Designing a minibinder against an Fe2OG dioxygenase domain

The target was an Fe2OG dioxygenase domain-containing protein from Pseudomonadota.

Target sequence: MQEVIQTANLELHSNAYAALNAAQLFTDDEIRYLDEACQIIPKTIIEIGDVGEQNYLSVGRFMEDQKGQLPQYRNDPYGKRVVDILSSGKSREFFNGIMQGECFIRRCQSNLLEAGNFIGKHIDTYSNLEYRYSVVIQFGKQYEGGEFFIEHEGRESQLKTGYADVLINRCEIPHGVNKVQSGTRASLVFFLSTTPLDKPNLHNKQI

Starting binder: VQKVEFPDLEEFKKFVDYYEERLDAIIEAYDNSTSEEEKERLEKAYEDLYQEYLDKHEENFGVPVPLE

All structures and binding effects described here were predicted by computation, and none was measured in a laboratory.

The first variant changed H to N at position 57, in the binder's second helix, and the modelled interaction stayed about the same. Both side chains hydrogen bonded to the backbone of target Y126, so an amide could apparently do the ring's job. The starting binder remained the parent, the design on which further changes were made.

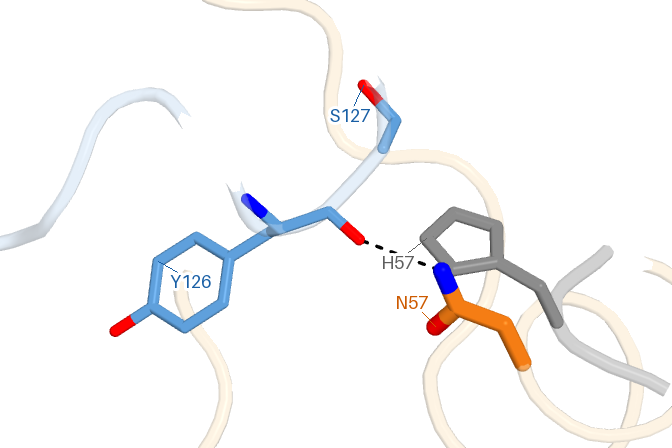
H to N at position 57 beside target Y126 and S127, with the old side chain gray, the new one orange and target residues blue. In every panel, a dashed line is a polar contact in that particular model; only those that persist from model to model count as bonds in the text.

Changing Y to E at position 46, in the same helix, was expected to hurt. Tyrosine had rested against target N201 and L202. Glutamate kept those neighbours, reached P200 and hydrogen bonded to the N201 backbone, but a charged group was probably a poor substitute for a ring on this partly nonpolar loop.

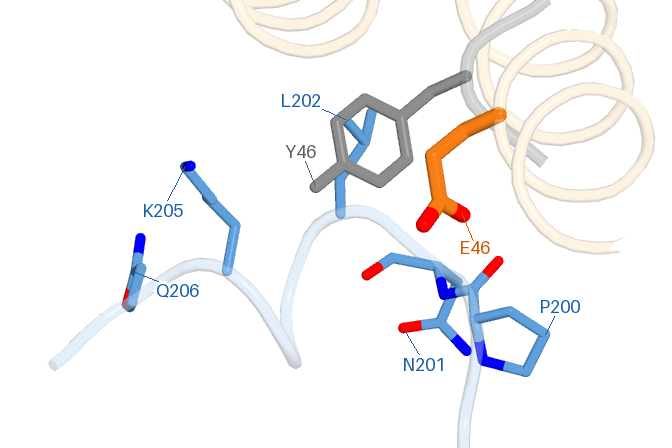
Y to E at position 46, with target P200, N201 and L202.

With F to L at position 12, in the first helix, the modelled interaction became much weaker, and no reliable bound structure emerged. Phenylalanine had nestled among target I123, T125, Y126 and L129. Leucine is also hydrophobic, which suggested that this patch needed the size or flat shape of the ring.

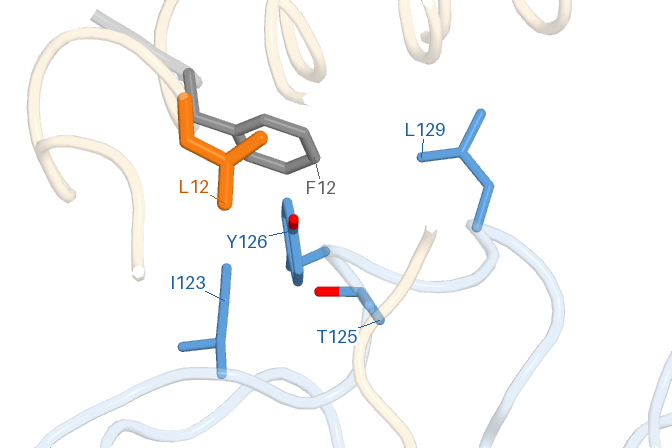
F to L at position 12, with target I123, T125, Y126 and L129.

The next variant combined V to I at position 4, F to N at position 6 and E to V at position 68, all in the binder's terminal loops. It was expected to hurt badly, and its placement on the target was uncertain. In the parent, V4 had paired its backbone with target E47 and G49, and F6 had lain against I48, G120, H122 and Y126. Binder E68 had formed a salt bridge with target R185 and hydrogen bonds with N111 and S187. Losing the ring or the charge could have been costly, but the effects could not be separated.

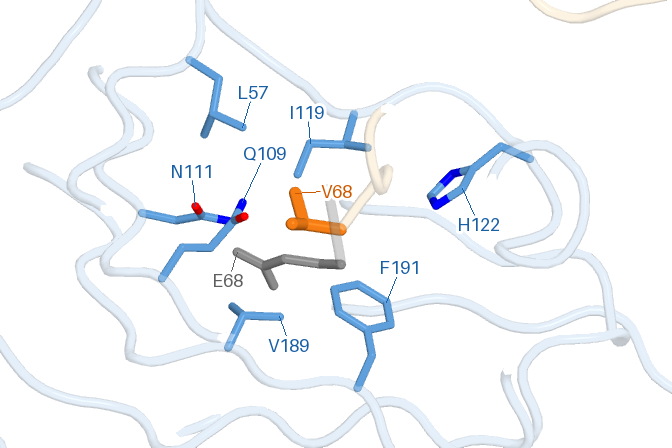
E to V at position 68, with target N111, I119, H122 and V189.

E to R at position 20, in the first helix, made no appreciable difference to the modelled interaction. Either residue leaned on target I207, a contact that presumably depended little on charge.

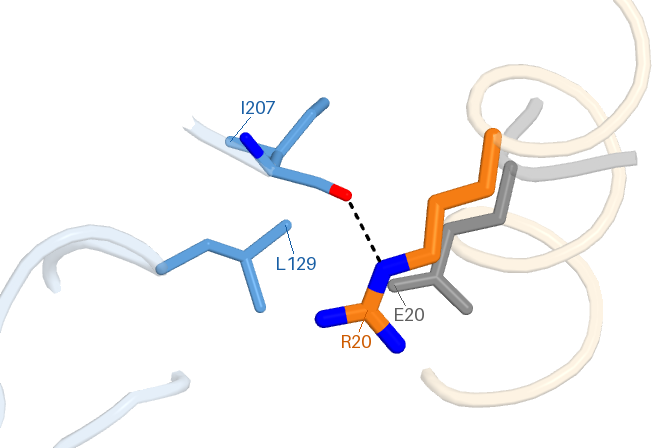
E to R at position 20, with target L129 and I207.

G to H at position 62, in the loop after the second helix, was expected to help. Glycine had made no lasting contact, whereas histidine lay against target S127 and hydrogen bonded to its backbone. Nearby, binder V63 gained a backbone hydrogen bond with target Y126, and binder H57 reached T125 and L129. The added side chain seemed to settle this whole stretch against the target, and the variant became the parent.

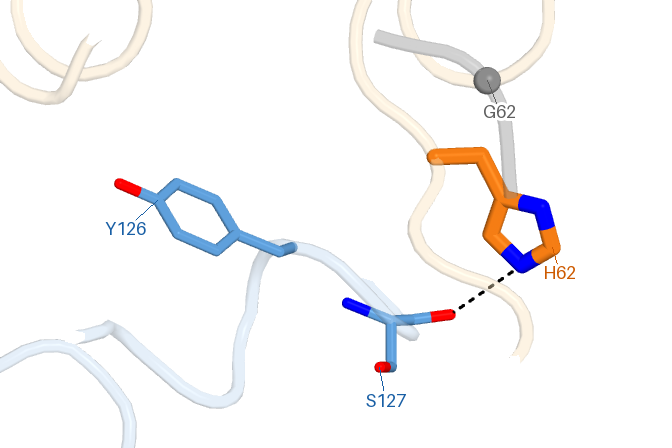
G to H at position 62, with target Y126 and S127 and the old binder overlaid on the new pose.

The modelled interaction weakened with Y to L at position 46. In this parent, tyrosine covered target P200, N201 and L202, while leucine only grazed N201. Together with the glutamate result, this pointed to a need for a broad ring rather than simply a nonpolar side chain.

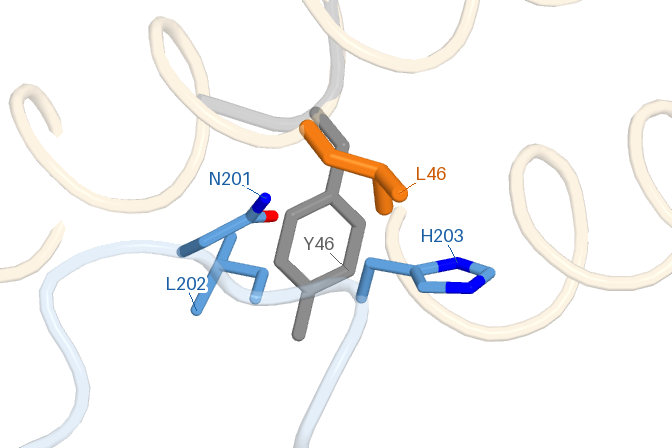
Y to L at position 46, with target N201, L202 and H203 and the old binder overlaid on the new pose.

Together, K to Y at position 3, D to N at position 8 and K to H at position 13 were expected to hurt. In the opening loop, Y3 extended lysine's contact with target V51 to G49 and D50, and position 8 still only brushed Y126. H13, in the first helix, came just within reach of I123. Elsewhere, binder F6 lost target Y126, and binder D24 lost its salt bridge with K205. Those losses may have mattered, but no single change could be blamed.

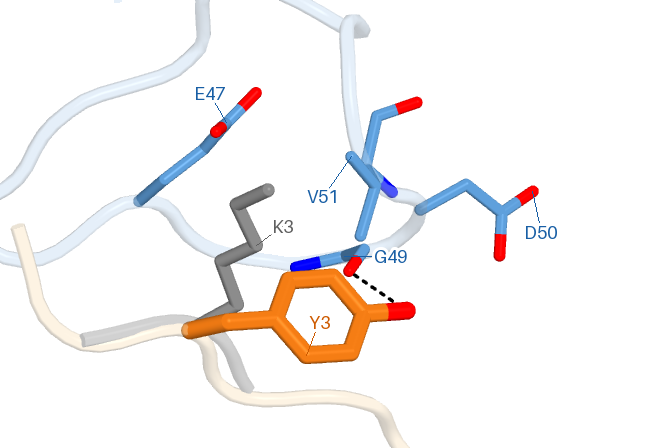
K to Y at position 3, with target E47, G49, D50 and V51.

H to Y at position 57 gave a weaker modelled interaction. Tyrosine kept histidine's hydrogen bonds to the backbone of target T125 and Y126 and added others to S127 and N128, so its contacts did not explain the outcome. Since the smaller asparagine had been tolerated, bulk was a possible cause.

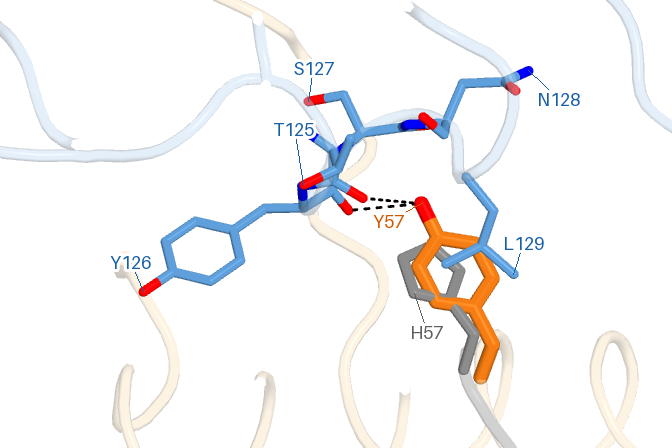
H to Y at position 57, with target T125 through L129.

E to Q at position 47, in the second helix, was expected neither to help nor to hurt. Both residues touched target P200, and the charge appeared to add little. The parent was retained.

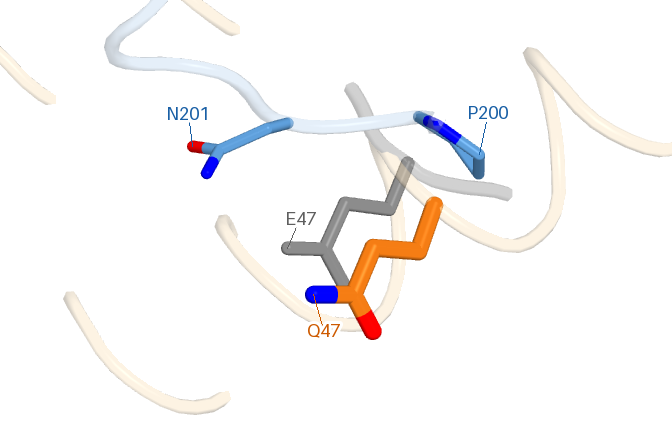
E to Q at position 47, with target P200 and N201.

After Y to A at position 30, in the first helix, the modelled interaction was essentially unchanged. Alanine gave up tyrosine's contacts with target L202 and H203, and binder E43 lost its hydrogen bond to H203. These contacts were apparently dispensable, although the change was not carried forward.

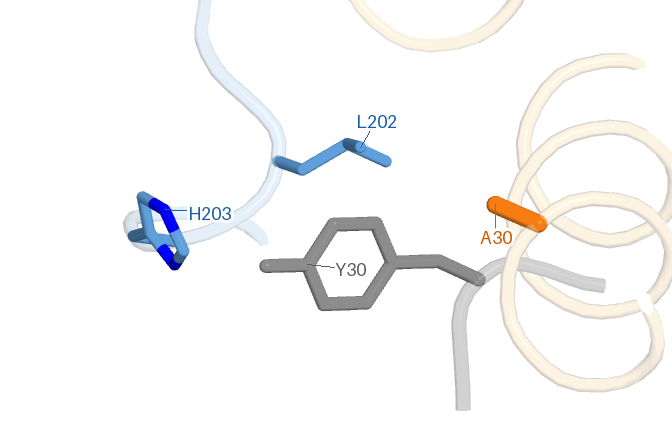
Y to A at position 30, with target L202 and H203.

Combining E to Q at position 5, E to D at position 43 and E to L at position 68 weakened the modelled interaction. Q5, in the opening loop, removed a like charge near target D50. The shorter D43, in the second helix, no longer hydrogen bonded to target H203. L68 found nonpolar neighbours in target V136, F148 and V177 but gave up the bonds to R185, N111 and S187. That lost polar network was a plausible cause, though it was not tested alone.

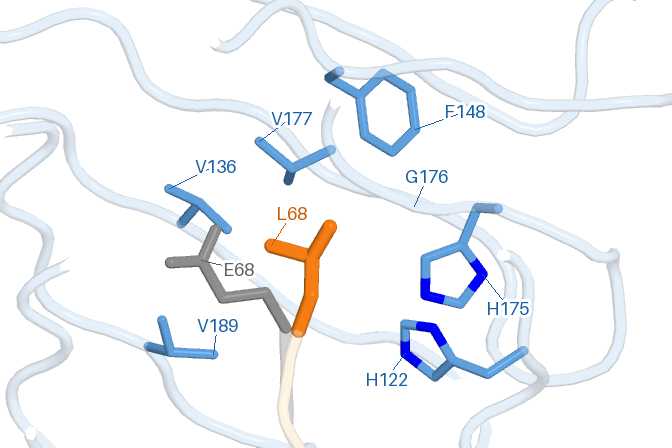
E to L at position 68, with target V136, F148, H175 and V177.

With L to M at position 9, in the first helix, the modelled interaction grew stronger. Leucine had touched only target I123, while methionine also reached K121, H122 and P174. Its longer, flexible chain probably followed this surface more closely. This variant became the parent.

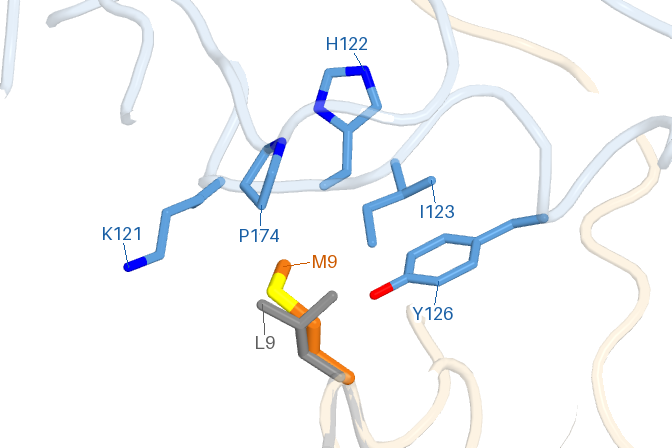
L to M at position 9, with target K121, H122, I123 and P174.

L to Y at position 67, near the binder's C terminus, was expected to hurt. Tyrosine kept leucine's contacts with target I48, L57 and I119 and added H122, but the backbone hydrogen bond to N111 disappeared. The larger, more polar side chain may have fitted this hydrophobic patch awkwardly.

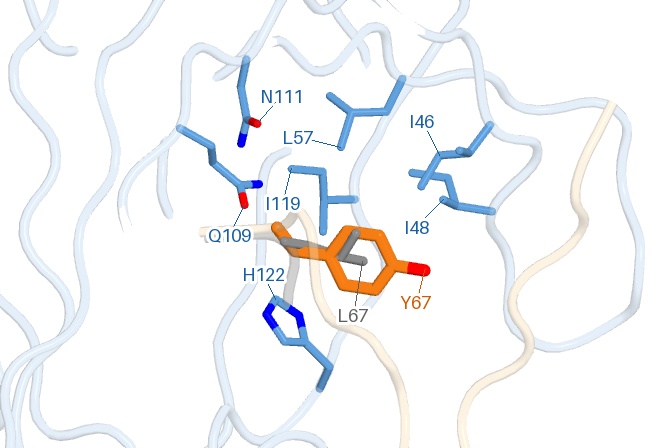
L to Y at position 67, with target I48, L57, N111, I119 and H122.

A variant with K to R at position 3, Y to R at position 50 and E to F at position 68 had a weaker modelled interaction. R3 lost lysine's salt bridge with target E47. R50, in the second helix, stayed on target P200 but lost tyrosine's hydrogen bond to E130. F68 lay against target L57, I119, H122 and V189, with none of glutamate's polar bonds. Any of these losses could have contributed.

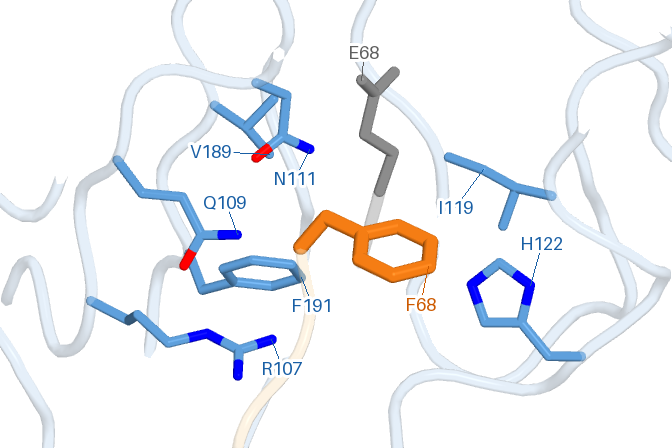
E to F at position 68, with target N111, I119, H122 and V189.

F to I at position 6 left the modelled interaction much as it was, and was not kept. Isoleucine held on to target Y126 and traded G120 and H122 for I48. A nonpolar side chain without a ring seemed sufficient here.

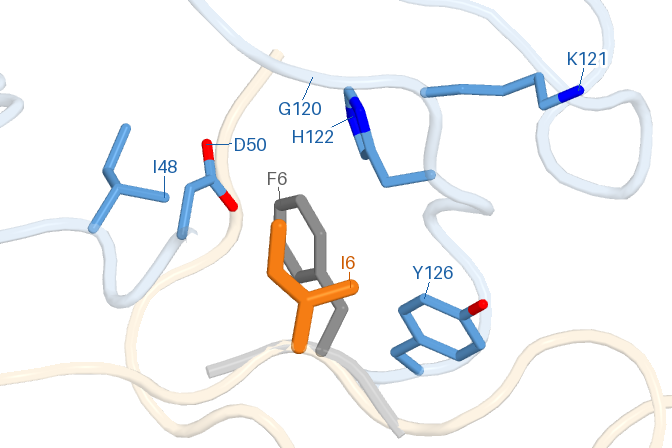
F to I at position 6, with target I48, G120, H122 and Y126.

Y to I at position 50 was expected to hurt severely. Tyrosine had bridged target P200 and E130, hydrogen bonding to the latter. Isoleucine lost E130 and lay against P200, N201 and L202 instead. As arginine had also failed to engage E130, the site probably favored a ring carrying a hydroxyl.

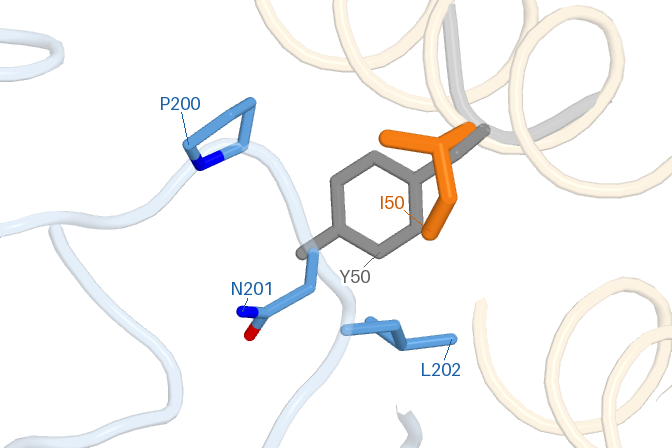
Y to I at position 50, with target P200, N201 and L202 and the old binder overlaid on the new pose.

Y to F at position 46, Q to E at position 51 and P to G at position 66 were together expected to help, and all were kept. F46 preserved the ring against target P200, N201 and L202, and E51, in the same helix, pressed on P200 where glutamine had only skimmed it. In the binder's tail, G66 kept the backbone hydrogen bond to target Q109 but shed proline's contacts with R107, S127, Y131 and F191. Binder D55 gained a salt bridge with target K67, while binder L67 lost I48, N111 and I119. These mixed contacts did not clearly explain the gain, and no one change could be credited.

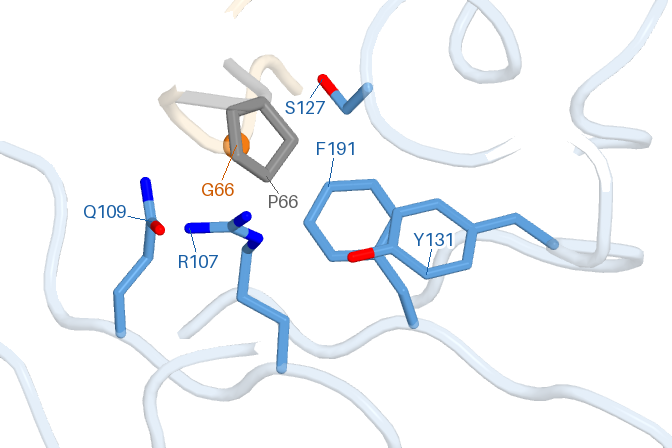
P to G at position 66, with target R107, Q109, S127, Y131 and F191.

That variant was the best overall, with a confidently modelled interface and a much stronger predicted interaction than the starting binder. It carried M9, F46, E51, H62 and G66.

Final binder: VQKVEFPDMEEFKKFVDYYEERLDAIIEAYDNSTSEEEKERLEKAFEDLYEEYLDKHEENFHVPVGLE

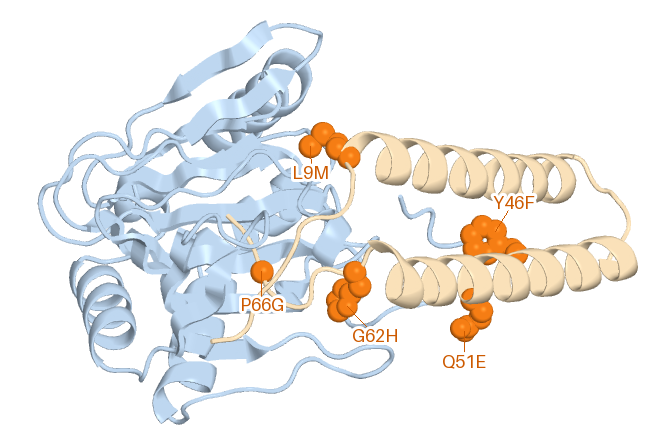
The final complex, with the target pale blue, the binder pale orange and side chains that differ from the start shown as orange spheres.

The predictions favored a binder that gripped the target from K121 to E130. They favored phenylalanine at binder position 12 against I123 and Y126, methionine at 9 reaching P174, a compact hydrogen bonding side chain at 57, and histidine at 62 against S127. On the target's P200 to L202 loop they favored an aromatic ring at binder position 46, with tyrosine at 50 bridging to E130. In the tail, leucine was preferred to tyrosine at 67. Glutamate at 68, paired with target R185, also looked worth keeping, although it was only ever replaced alongside other changes.

Binder positions 20, 30 and 47 tolerated the substitutions tried, and position 6 accepted another nonpolar residue. The predictions argued against removing the rings at 12, 46 or 50, placing tyrosine at 57 or 67, and, less certainly, making 68 hydrophobic.